User: The target is a bacterial flavoredoxin. What is the site like?

Target sequence: MTKKPFPLDKVYTLIEPGPILMVTTRFGNRPNIMTMSWHTMIDFLPPLVGLVIGDQSHTFRALKATGECVINIPTAPLIKKAVRCGNVSGRSVDKFKAFRLTPVKAAEVKAPMIGECCASLECRTVDQGMAERYNLFILEVVKAWADSRIKNPRMIHHRGKDLFAISGKTLRIASGMK

Starting minibinder: MTRRERDVRILSGLLQNMKLNKKDEWPLDTFRKLLDYLAEENGGYEDPDFRRIDFDFEQLEAAFYS

Reply: It spans strands and loops, including the target's stretch from Ser37 to Asp43, Met130, Tyr134, Leu136, and His157 to Gly160. The binder meets it mainly with two helices and their connecting loop. All structures and changes in binding here are computed, not measured.

User: Binder Arg9, in the first helix, forms a salt bridge with target Glu16 and touches Ile42. How does Arg9Ile fare against the starting design?

Reply: It is predicted to fare better and becomes the baseline. Ile9 keeps only the Ile42 contact, which may suit a hydrophobic side chain. Binder Asn21 loses target Ser37, and binder Lys22 loses its backbone hydrogen bond with target His158.

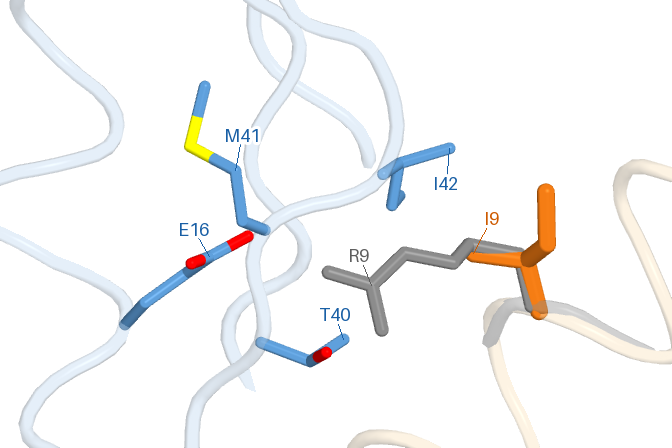
Arg9Ile near target Glu16 and Ile42, with the old side chain gray, the new one orange and target residues blue. Each close-up shows one of several predicted models, with close polar atoms joined by dashes; a bond that most other predictions lack is treated as absent in the text.

User: Binder Leu14 touches target Trp38, His39, Thr40 and Val52, with a backbone hydrogen bond to Trp38. Binder Tyr37 rests against target Met130 and Tyr134. Rate Leu14Ala plus Tyr37His as positive, negative or null for affinity.

Reply: Strongly negative, by prediction, with no reliable placement on the target. Both mutations probably remove hydrophobic packing, but their effects cannot be separated.

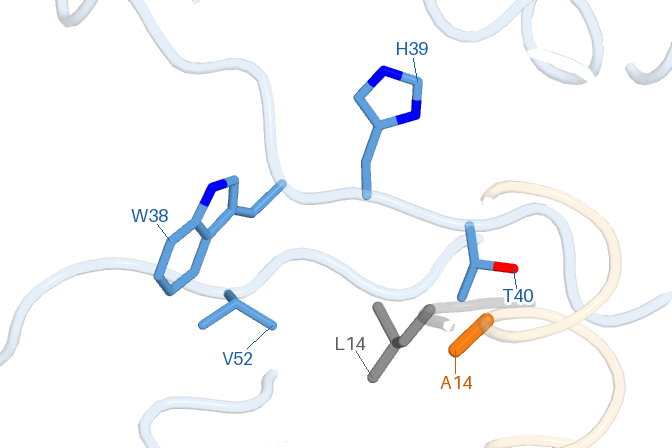
Leu14Ala beside target Trp38, His39, Thr40 and Val52.

User: In the first helix, Asn17 hydrogen-bonds to the backbone of target Ser37 and His39 and touches Trp38. What happens to affinity with Asn17Trp?

Reply: Predicted affinity falls sharply, and the binding geometry becomes uncertain. A bulky indole probably cannot fit where the small amide pairs with the target's backbone.

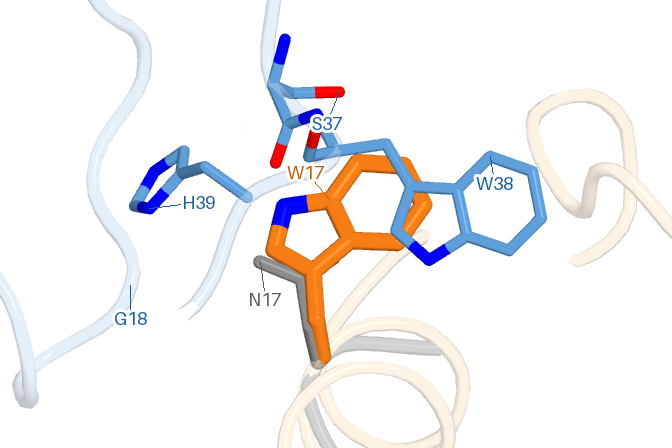
Asn17Trp, laid onto the earlier pose, near target Ser37, Trp38 and His39.

User: Loop residue Lys22 now touches target Arg159 and shares a backbone hydrogen bond with Gly160. Does Lys22Tyr give better affinity than the baseline?

Reply: No, predicted affinity is about equal, so lysine stays. Tyr22 only grazes target His158, Arg159 and Gly160, suggesting that this position contributes little in this baseline.

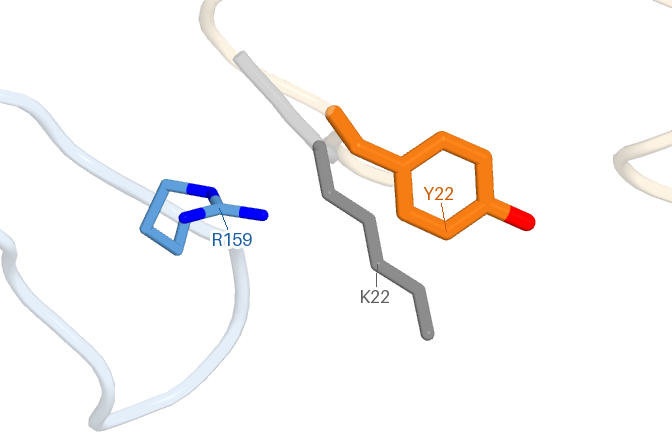
Lys22Tyr beside target Arg159.

User: Ile9 touches target Ile42, and loop residue Lys23 hydrogen-bonds to target Ser37. Say we introduce Ile9Arg and Lys23Ala. Gain, loss or no real change?

Reply: A predicted gain, and this mutant becomes the baseline. Arg9 touches Ile42 without its old salt bridge, and Ala23 makes no lasting contact. Binder Asn21 gains target Ser37 and His157, while binder Lys22 recovers its backbone bond with His158. Only Lys23Ala now separates this design from the start, so that mutation appears helpful, perhaps by letting the loop settle.

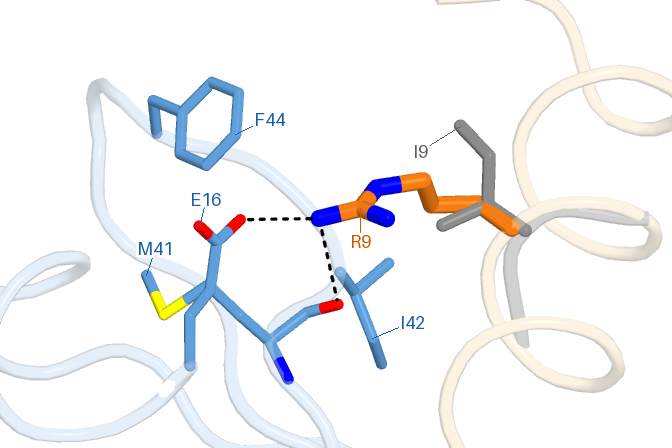
Ile9Arg near target Glu16, Met41, Ile42 and Phe44.

User: With Lys22 bonded to target His158 through its backbone and touching Arg159, how does Lys22Tyr fare against this baseline?

Reply: Far worse, by prediction. Tyr22 keeps both contacts and adds target Gly160, so the contacts do not explain the drop. A mutation tolerated in one background can evidently be costly in another.

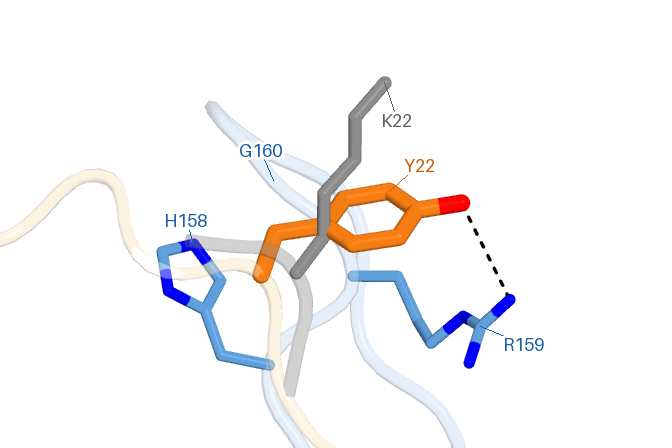
Lys22Tyr beside target His158, Arg159 and Gly160.

User: Leu34, in the second helix, lies against target Tyr134. How would you rate Leu34Ala for affinity?

Reply: Strongly negative, the predictions say, with no dependable bound arrangement. Alanine probably leaves a gap beside the aromatic ring, and may also loosen the binder's own core.

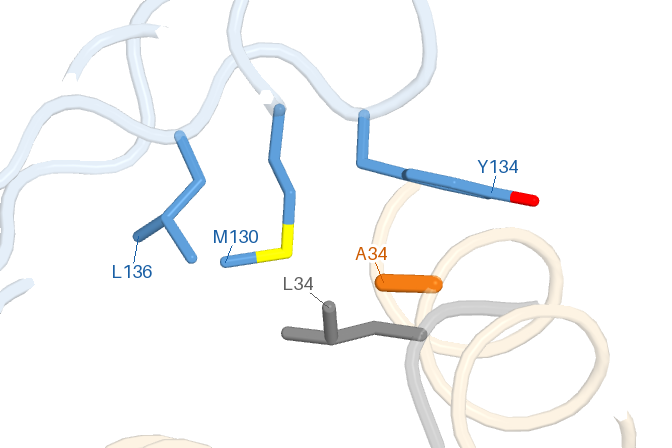
Leu34Ala near target Met130, Tyr134 and Leu136.

User: Back at Lys22, which meets target His158 and Arg159, what happens to affinity with Lys22Arg?

Reply: Predicted affinity holds steady, and lysine stays. Arg22 keeps the same contacts, plausibly because it is also long and flexible and the hydrogen bond uses only backbone atoms.

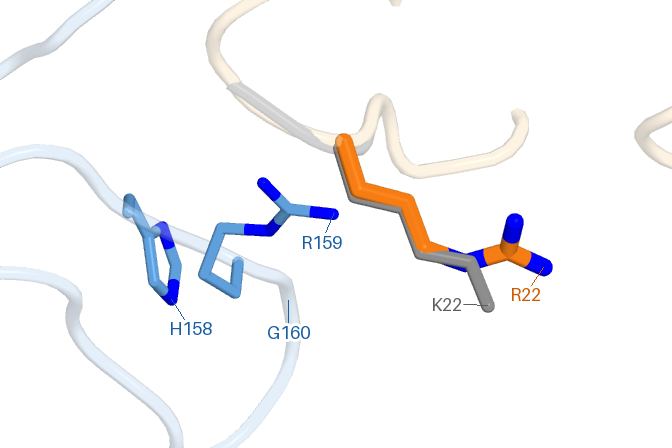
Lys22Arg beside target His158, Arg159 and Gly160.

User: In the first helix, Ile10 sits against target Ile42 and Leu136, while Gly13 brushes His39 and Thr40. Does Ile10Trp with Gly13Gln give better affinity?

Reply: No, much poorer predicted affinity, and no trustworthy pose. Both add bulk where the helix approaches the target, so crowding is plausible, though either could be responsible.

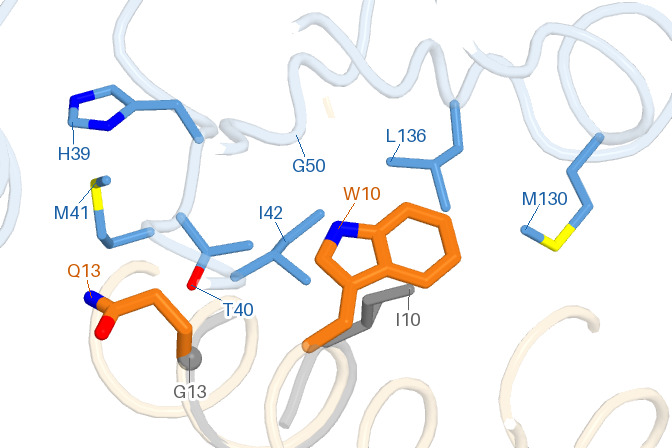
Ile10Trp and Gly13Gln, laid onto the earlier pose, near target His39, Thr40, Ile42 and Leu136.

User: Say we make only Ile10Leu, at that same contact with target Ile42 and Leu136. Gain, loss or no real change?

Reply: A predicted loss. Leu10 keeps both partners and binder Leu34 gains target Leu136, but binder Asn21 loses target His157 and binder Lys22 loses its His158 bond. Different branching may shift the helix enough to disturb the loop.

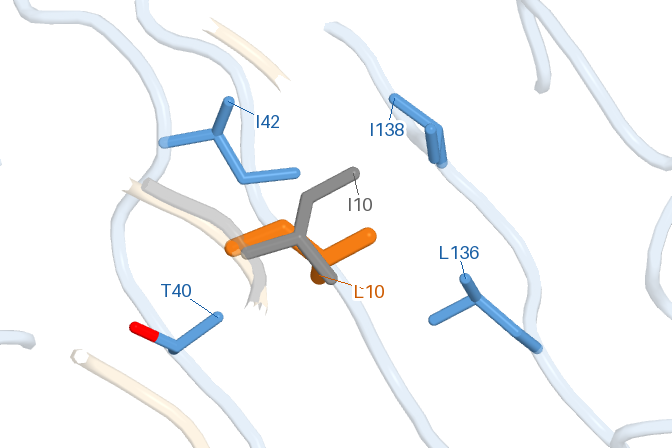
Ile10Leu near target Thr40, Ile42, Leu136 and Ile138.

User: Lys22 meets target His158 and Arg159, and Phe31, in the second helix, touches target Trp38. How does Lys22Arg with Phe31Leu fare?

Reply: It is predicted to fare far worse, with no clear docking position. Lys22Arg alone is neutral in this baseline, which points to Phe31Leu. Leucine may be unable to replace the ring's packing against Trp38 or within the binder.

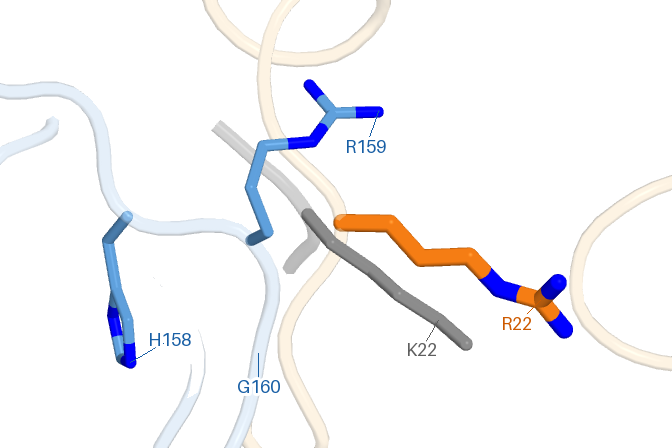
Lys22Arg, laid onto the earlier pose, beside target His158, Arg159 and Gly160.

User: Met1, at the binder's tip, touches target Asp43. Is Met1Phe positive, negative or null for affinity?

Reply: Negative, according to the prediction. Phe1 still touches Asp43, while binder Asn21 loses target His157. A rigid ring may suit this acidic neighbor less, but the contacts offer no clear explanation.

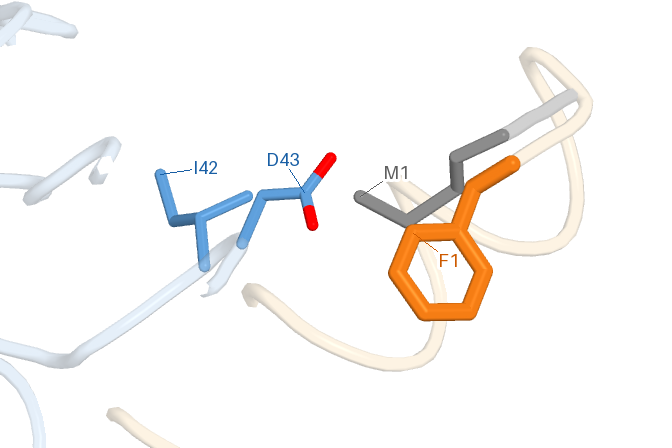
Met1Phe near target Ile42 and Asp43.

User: Pro27, early in the second helix, touches target Trp38. What happens to affinity with Pro27Gln?

Reply: Predicted affinity rises, and this becomes the baseline. Gln27 keeps the Trp38 contact, and the backbone of binder Lys19 gains a hydrogen bond to target Arg159. Removing proline's constraint may let the neighboring loop and helices fit more closely.

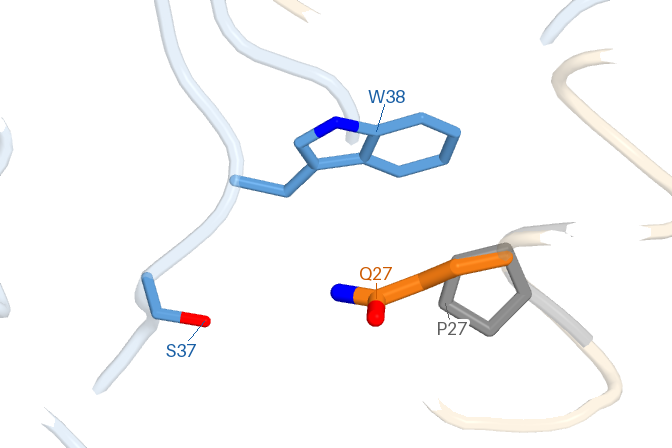
Pro27Gln near target Ser37 and Trp38.

User: Met18, in the first helix, also touches target Trp38. Does Met18Phe give better affinity?

Reply: No, about equal in the prediction, so methionine stays. Phe18 keeps that contact, and binder Leu34 gains target Leu136. Either hydrophobic side chain seems able to cover this part of the indole.

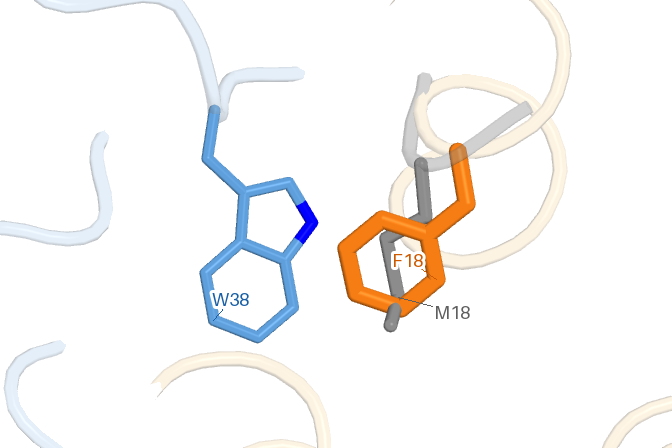
Met18Phe beside target Trp38.

User: Arg9 now only skims target Thr40 and Ile42. Say we introduce Arg9Met. Gain, loss or no real change?

Reply: No real change is predicted, and arginine stays. Met9 makes only faint contact with target Thr40, Met41 and Ile42. The position looks peripheral here, so the earlier gain with isoleucine may not reflect a general preference for hydrophobic residues.

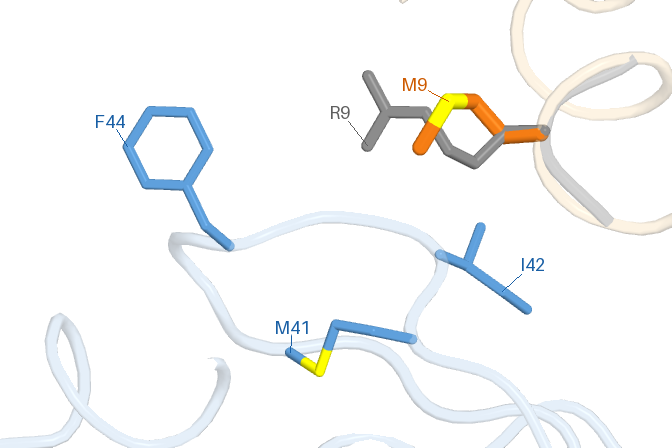
Arg9Met near target Met41, Ile42 and Phe44.

User: Glu46 lies in a binder loop with no persistent target contact. How does Glu46Gly fare?

Reply: About equally, by prediction, so it is not kept. Gly46 also stays clear of the target, which likely explains the indifference.

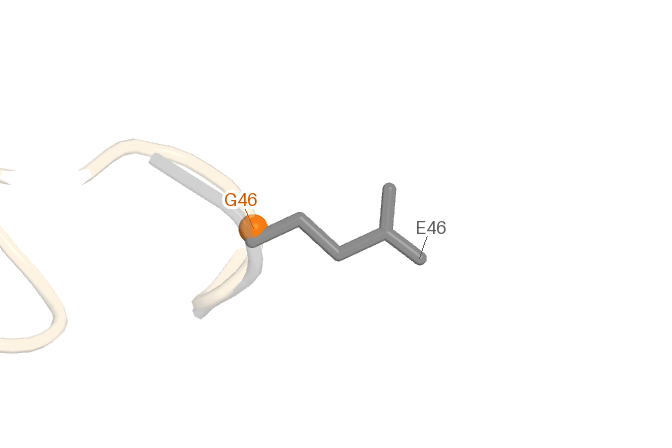
Glu46Gly, with no target residue close enough to be drawn.

User: Which design is best overall?

Reply: The one carrying Lys23Ala and Pro27Gln, with Arg9 restored. It is predicted to bind far better than the start, with a confidently modelled interface.

Final sequence: MTRRERDVRILSGLLQNMKLNKADEWQLDTFRKLLDYLAEENGGYEDPDFRRIDFDFEQLEAAFYS

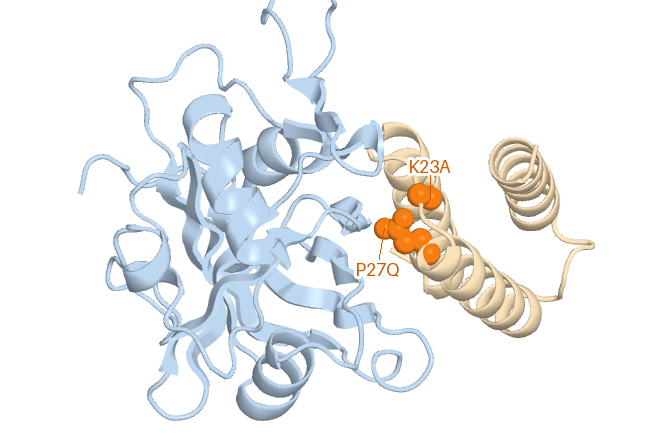
The final complex, with the target pale blue, the binder pale orange and side chains that differ from the start as orange spheres.

User: What does this target want from a binder?

Reply: The predictions favor enclosing target Trp38 with binder Leu14, Met18, Trp26, Gln27, Thr30 and Phe31. Position 31 appears to need its ring, whereas 18 accepts methionine or phenylalanine. They favor a small amide at 17 to bond with the target's backbone, isoleucine at 10 against target Ile42 and Leu136, and leucine at 34 against target Tyr134. Binder Tyr37 also covers that ring and binder Arg6 pairs with target Asp127, though neither is tested alone.

Binder residues 19 to 22 hydrogen-bond to target His158 and Arg159, largely through backbone atoms. Around them, the predictions favor lysine or arginine at 22, alanine at 23 and glutamine over proline at 27. Positions 9 and 46 look more forgiving.

They argue against tryptophan at 17, enlarging 10 and 13 together, shrinking 34, or shrinking 14 and 37 together. Leucine at 10, phenylalanine at 1 and, with Ala23 present, tyrosine at 22 are also predicted to weaken binding.